Interviewer: The target is peptide deformylase from Alphaproteobacteria: MAIQAILKMGHPVLRRRAEPLIPPFGDEIYQLVEDMRDSLAAVGGVGLAAPQIGVSKSLVIFEVPEERVQMEEGDMAESIPSTVLINAKIEPLTDEVELGWEGCLSVPGLRGLVPRATHIRYSGLGLDGKEISVEARGFHARVVQHECDHLFGILYPERMTDLRYLMYESEVQAFMEDLRAKSEQAGDGT

The starting design is a 63-residue minibinder: FLDKFSKKDFYYLFEIFELVKKIRDLRQAGKPVSKEDWKEFRKLNKENPKIVMMFVKLLFYIL

The two are predicted to dock like this:
Amino acid sequence: MAIQAILKMGHPVLRRRAEPLIPPFGDEIYQLVEDMRDSLAAVGGVGLAAPQIGVSKSLVIFEVPEERVQMEEGDMAESIPSTVLINAKIEPLTDEVELGWEGCLSVPGLRGLVPRATHIRYSGLGLDGKEISVEARGFHARVVQHECDHLFGILYPERMTDLRYLMYESEVQAFMEDLRAKSEQAGDGT
Amino acid sequence: FLDKFSKKDFYYLFEIFELVKKIRDLRQAGKPVSKEDWKEFRKLNKENPKIVMMFVKLLFYIL
């Protein structure tokens, strides 16, 4: 059980295609999952890929626990079960893409608007070596696409279609107020 | 992106951001969120669901 440092954008391991794993998985893989879980818990977040702690292996974890307090508005309450996904493959099931704000532990302090498929199937292996195949939509699909991109050396800024929407979290409020001001000017008859 | 939001969507932008951030910060500190703040959150979410949900996803979740 060990908390590992999270590698930051620019580190060579984050640019590599992660190595596929071959079952049955030995003690080293179970230890890797424990280290990833400890590291994710220590820093917070929805998921983690092994490359983010310096291990170039095709393994991700993710979870959004059910929010219990004041969760009457369903979208925020949507949970994602605790998952270990090995040798992941992503298949978009439709052409529908949606922009959404993302942040990443390897891109600290920043947020960006990222296009993701809204409906996917993801597949791979669980820790027990058995096949996983799950159909996911919306935020669940976004999370899985984000984490699995790490396995191919991709960080979310590389997926963005307009880098003017990459900004520090601290500046989002000012950005949105400026958008409002510009919207009021445009609505003036143009 | 911009064409997804109306003037009405932006009306409470400052209030929504500040409240969602306050709630995030309190929960991260292990502190209770007051009944008054949850009531305002539910009101703002009912009136401005797109903006509230956007800030929740932005501030509560790091992927």

What does the site look like?

Designer: The binder's tail, Y61 to L63, lies against target V46, F139 and H146, making backbone hydrogen bonds with target V46 and G103. Its first and third helices meet the target helix spanning E169 to E184, and the third also reaches target W101 and R111. All structures and outcomes here are computed, with no experiment behind them.

Interviewer: Each trial is compared with the parent sequence, the best design so far. What happens to binding when the binder carries F41Y?

Designer: Predicted binding stays about level, so the parent sequence stands. Binder F41 rests on target M76, whereas tyrosine only grazes target Q70. Binder W38 picks up target M71, which may compensate.

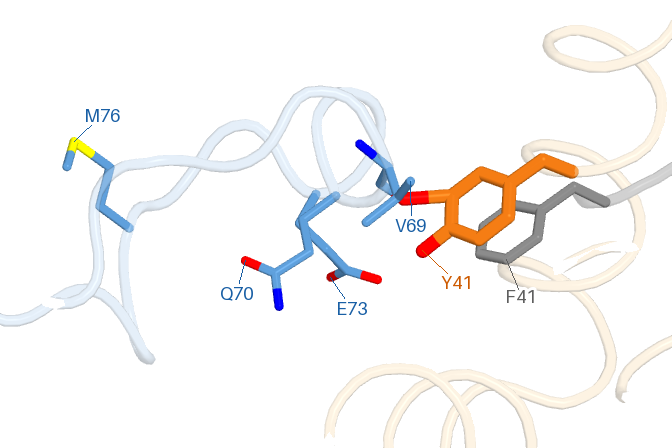
Binder F41Y, with the old side chain gray, the new one orange, and target V69, Q70, E73 and M76 blue. Here and below, any dashes link polar atoms that lie close in one sampled model; the text counts only contacts that most of the models share.

Interviewer: Give me a call on L13W+W38Y: keep, cut, or indifferent?

Designer: Indifferent; modelled binding is roughly flat, and neither is retained. Tryptophan at binder position 13 adds target Q173 and R180 to leucine's contacts with M176 and E177. Tyrosine at 38 gives up target V69 and Q70 and just brushes M71, so gain and loss may cancel.

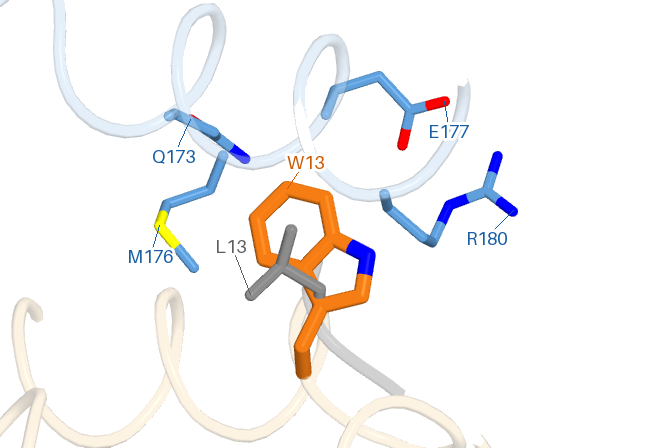
Binder L13W beside target Q173, M176, E177 and R180.

Interviewer: Explain what F1M+L58F does to binding.

Designer: It impairs predicted binding and is dropped. In the parent sequence, binder F1 touches target L113 and L179, while binder L58 sits against target W101, R111 and V172. The variant cannot be placed reliably, so there are no new contacts to explain the result.

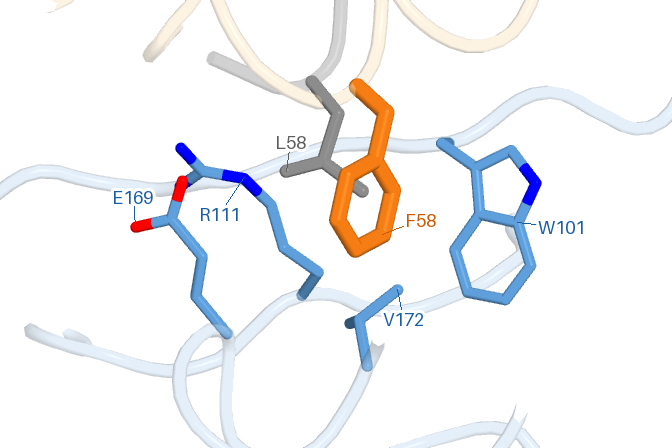
Binder L58F with target W101, R111, E169 and V172.

Interviewer: Does F10I+L13G render the binder less effective?

Designer: No, it is predicted to be more effective, and both replacements carry forward. Binder position 10 trades target M176 for L179, staying against R180 but losing a backbone hydrogen bond. Glycine gives up most of leucine's contact with target M176 and E177, while binder Y11 settles against target R180 and E184. Smaller side chains may let the first helix sit differently, though neither replacement can take sole credit.

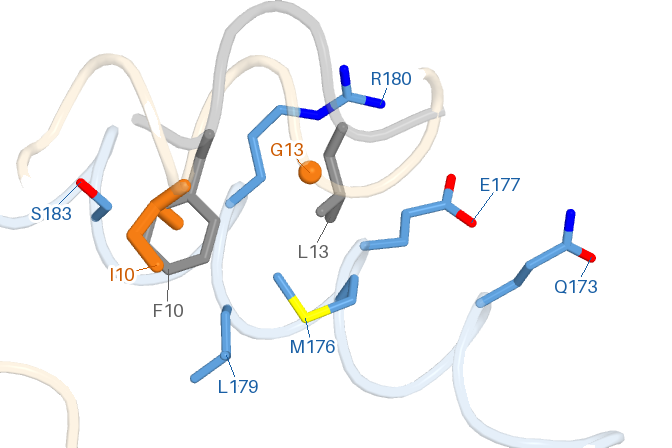
Binder F10I+L13G near target M176, E177, L179 and R180.

Interviewer: Is binding preserved, improved, or reduced following L58V+L63P?

Designer: Greatly reduced in the prediction, with no dependable bound structure, so both go. Binder L58 lay against target W101 and R111, and binder L63 hydrogen-bonded to the backbone of target G103. Proline lacks an amide hydrogen and could break that bond, but valine may also contribute.

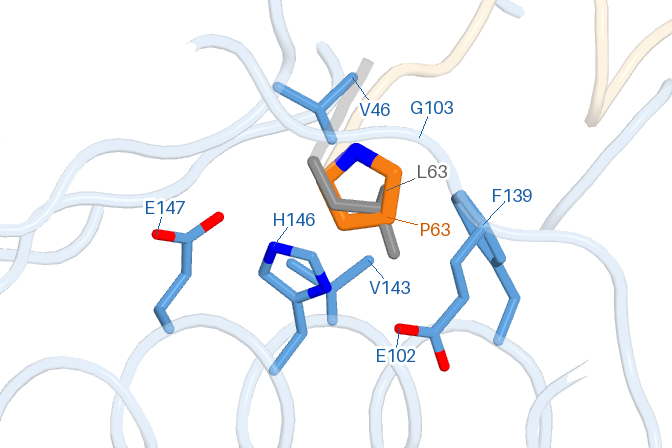
Binder L63P among target V46, G103, F139, V143 and H146.

Interviewer: What happens with Y11N?

Designer: Binding is expected to deteriorate sharply, so tyrosine stays. Binder Y11 lies along target R180 and E184, with a backbone hydrogen bond to R180. Asparagine makes a different hydrogen bond to that arginine and loses the packing. Binder F1 also leaves target W101, suggesting a wider shift.

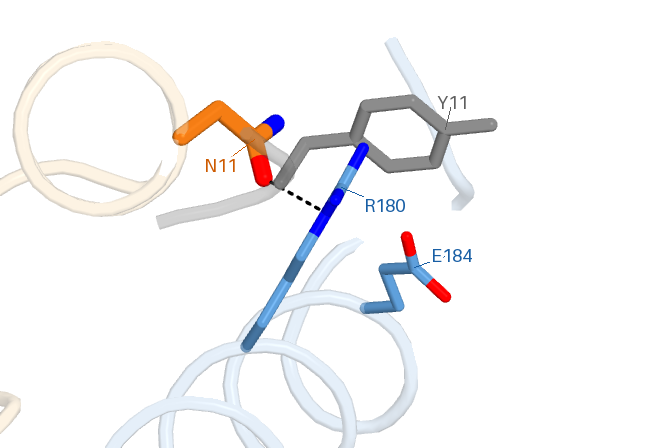
Binder Y11N beside target R180 and E184.

Interviewer: Keep, cut, or indifferent on R42E?

Designer: Cut; computed binding worsens. Binder R42, in the second helix, touches target E73, while glutamate finds no lasting partner. A negative charge is plausibly unwelcome near target E72 and E73.

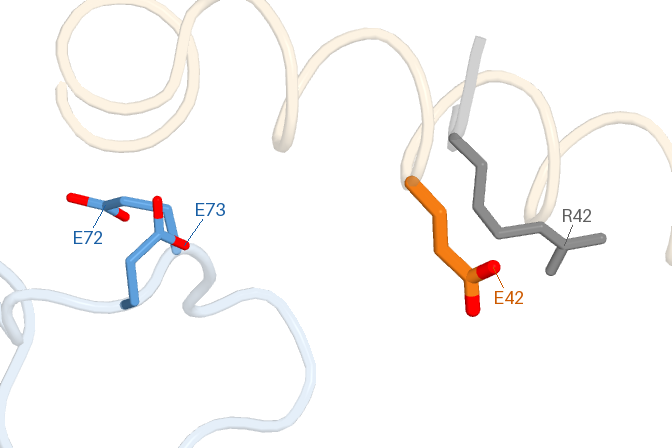
Binder R42E with target E72 and E73.

Interviewer: Explain the effect of R27V+F55S.

Designer: It severely impairs predicted binding and is discarded. Binder R27 only skimmed target E67 and R68, while binder F55 covered target M176. Losing that hydrophobic cover could matter, but the replacements come together and yield no trustworthy structure.

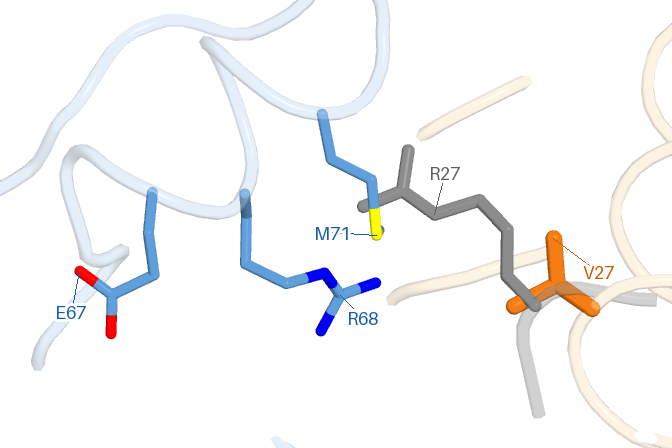
Binder R27V near target E67, R68 and M71.

Interviewer: Does Y11K make the binder less effective?

Designer: Yes, far less effective as modelled, so it is rejected. Lysine loses tyrosine's hold on target R180 and E184 and forms no stable contact of its own. Repulsion from that arginine may contribute.

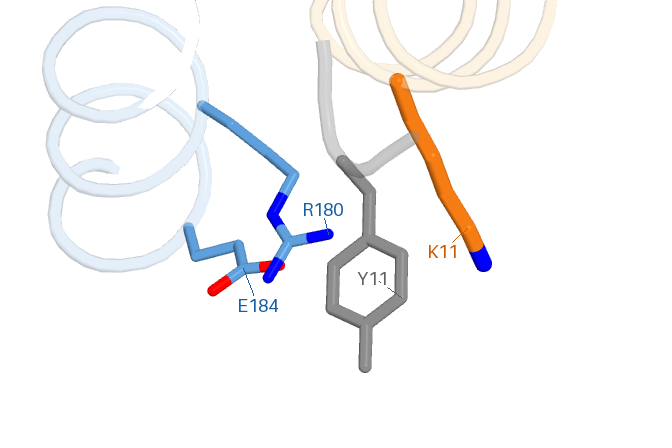
Binder Y11K with target R180 and E184.

Interviewer: Is binding preserved, improved, or reduced after L58M?

Designer: Improved, by prediction, and M58 joins the parent sequence. It keeps leucine's contacts with target W101 and R111, including the backbone hydrogen bond to R111, and also reaches target V172. A longer, flexible side chain seems to suit this space.

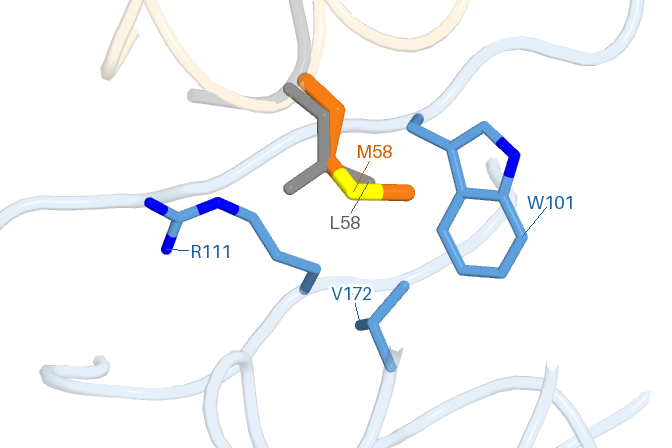
Binder L58M among target W101, R111 and V172.

Interviewer: What happens when the binder carries F17S?

Designer: Predicted binding deteriorates, so phenylalanine remains. Its ring spans target V172 and Q173. Serine keeps Q173 and adds a backbone hydrogen bond there, which apparently cannot repay the lost hydrophobic contact with V172.

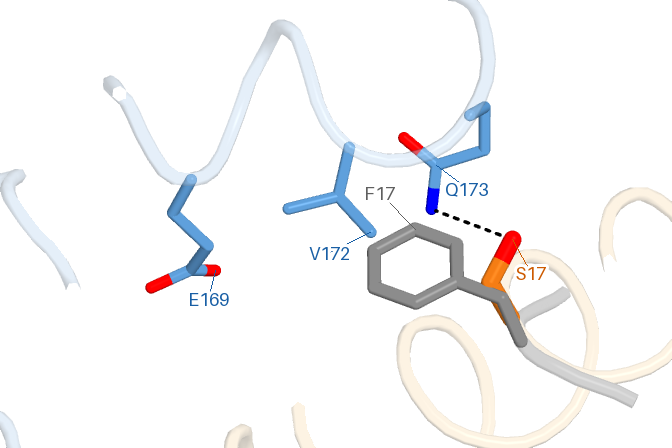
Binder F17S beside target E169, V172 and Q173.

Interviewer: What is your call on L2F+F14P?

Designer: Keep both; modelled binding improves. Binder L2 touched only target L179, whereas phenylalanine also reaches W101, Y165, F175 and M176, a largely aromatic patch that should suit a ring. Binder F14 leaned on target Q173; proline has a backbone hydrogen bond there and fits against target M176, E177 and R180. Either replacement, or both, could account for the gain.

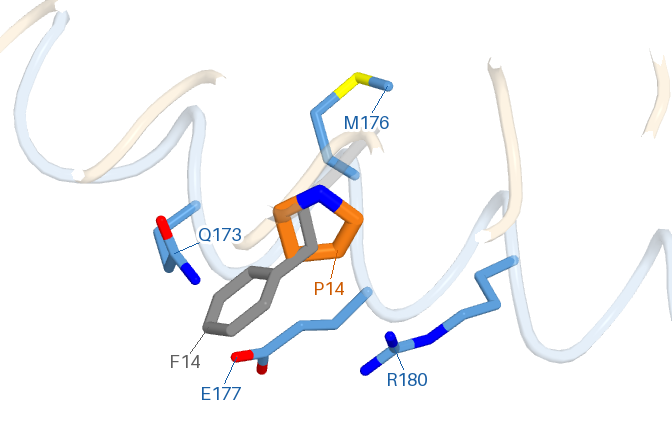
Binder F14P with target Q173, M176, E177 and R180.

Interviewer: Explain what L59R does.

Designer: It badly impairs computed binding and is left out. Binder L59 rests against target E169, but despite the opposite charge, arginine gives no credible bound arrangement. Its length or charge may be hard to accommodate, though the contacts cannot settle that.

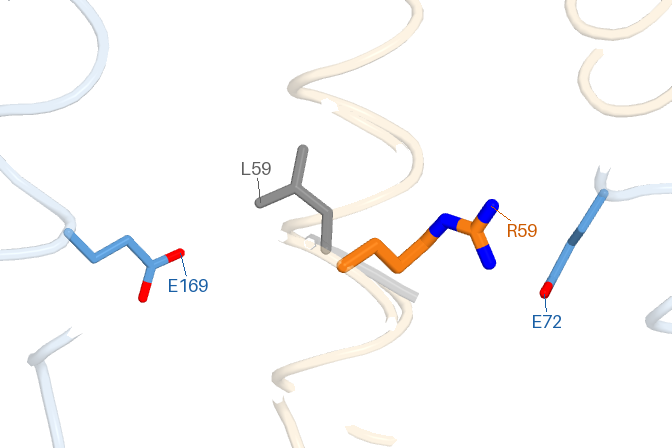
Binder L59R near target E72 and E169.

Interviewer: Does Y11E render the binder less effective?

Designer: No; it is predicted to be about equally effective, and the parent sequence keeps Y11. Glutamate loses the packing against target R180 and E184 but retains the backbone hydrogen bond to R180. That bond, absent with asparagine and lysine, may matter more than the ring, although those trials had a different parent sequence.

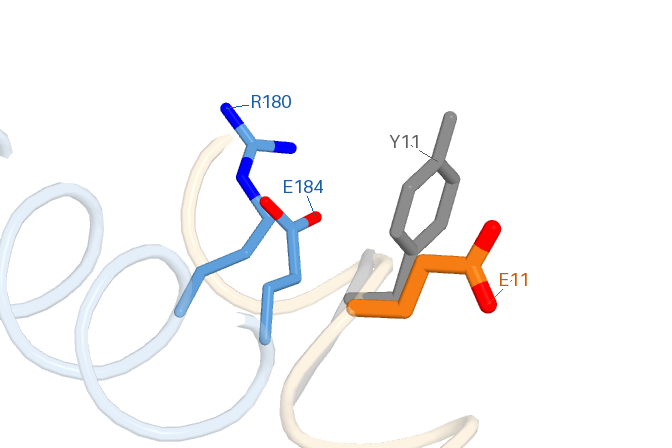
Binder Y11E beside target R180 and E184.

Interviewer: Is binding preserved, improved, or reduced following F1M+M58F?

Designer: Reduced in the prediction, so neither is adopted. Methionine at binder position 1 keeps target L99 and L113 but loses W101, while phenylalanine at 58 keeps the same partners as before. Lost aromatic contact or crowding by the new ring could be responsible.

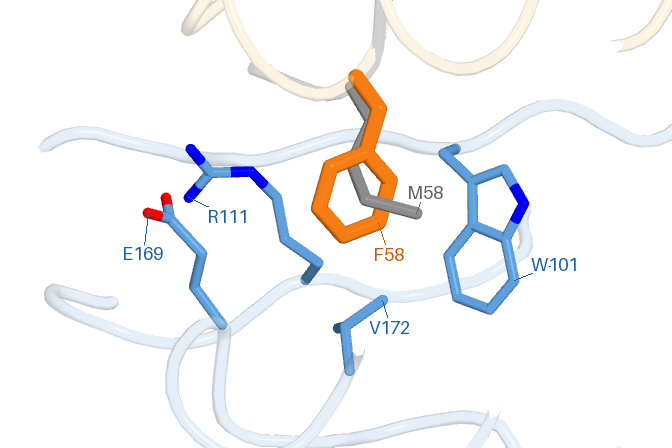
Binder M58F among target W101, R111, E169 and V172.

Interviewer: What happens to binding with G13A+Y61F?

Designer: It is expected to stay about level, leaving the parent sequence unchanged. Alanine meets target M176 more fully than glycine. Phenylalanine keeps tyrosine's contacts with target V46, V64, A77 and F139 and adds R68, so the hydroxyl looks dispensable. Binder R42 gains a salt bridge to target E72 as binder R27 loses one to target E67.

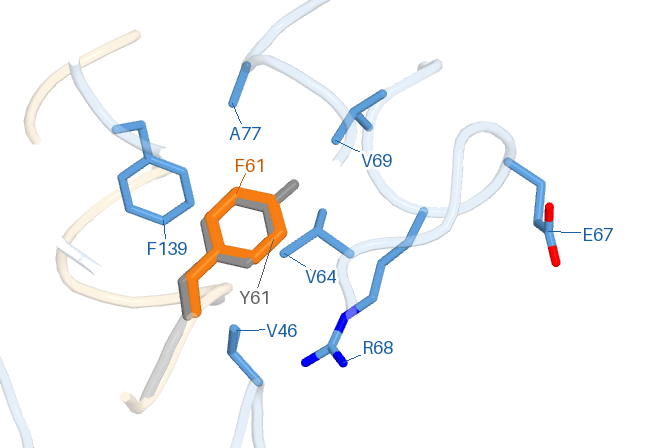
Binder Y61F with target V46, V64, R68, A77 and F139.

Interviewer: Give me a call on F2I+L63Q.

Designer: Cut; predicted binding worsens. Isoleucine at binder position 2 retains only target L179 from the ring's broad patch. Glutamine at 63 adds a hydrogen bond to the backbone of target G103 but loses V46, F139 and R142. Both ends shed hydrophobic contact, so either may be responsible.

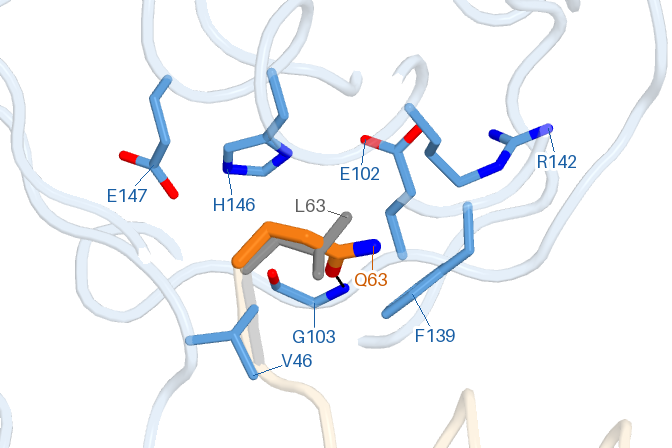
Binder L63Q among target V46, G103, F139, R142 and H146.

Interviewer: Which design comes out best overall?

Designer: The one carrying L2F+F10I+L13G+F14P+L58M, which is predicted to bind far better than the start and has a confidently modelled interface: FFDKFSKKDIYYGPEIFELVKKIRDLRQAGKPVSKEDWKEFRKLNKENPKIVMMFVKMLFYIL

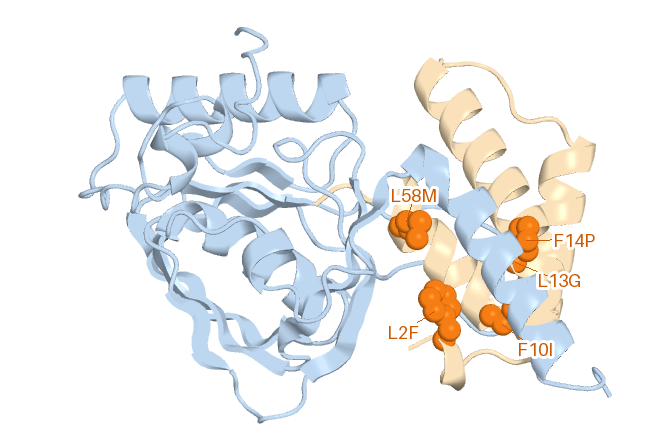
The whole final complex, with the target pale blue, the binder pale orange and side chains that differ from the start as orange spheres.

Interviewer: What does this target want from a binder?

Designer: The predictions favor aromatic rings at binder positions 1 and 2 and a flexible methionine at 58, all around target W101. Along the target helix, they favor the binder's compact I10, G13 and P14 in the combinations tried, hydrophobic bulk at 17, and tyrosine or glutamate at 11, facing target R180. In the binder's third helix and tail, they support keeping F55, L59, a ring at 61, and L63 with its backbone bond to target G103.

They argue against asparagine or lysine at binder position 11, serine at 17, glutamate at 42 and arginine at 59. Serine at 55 and proline or glutamine at 63 also look best avoided, though that evidence comes only from paired replacements.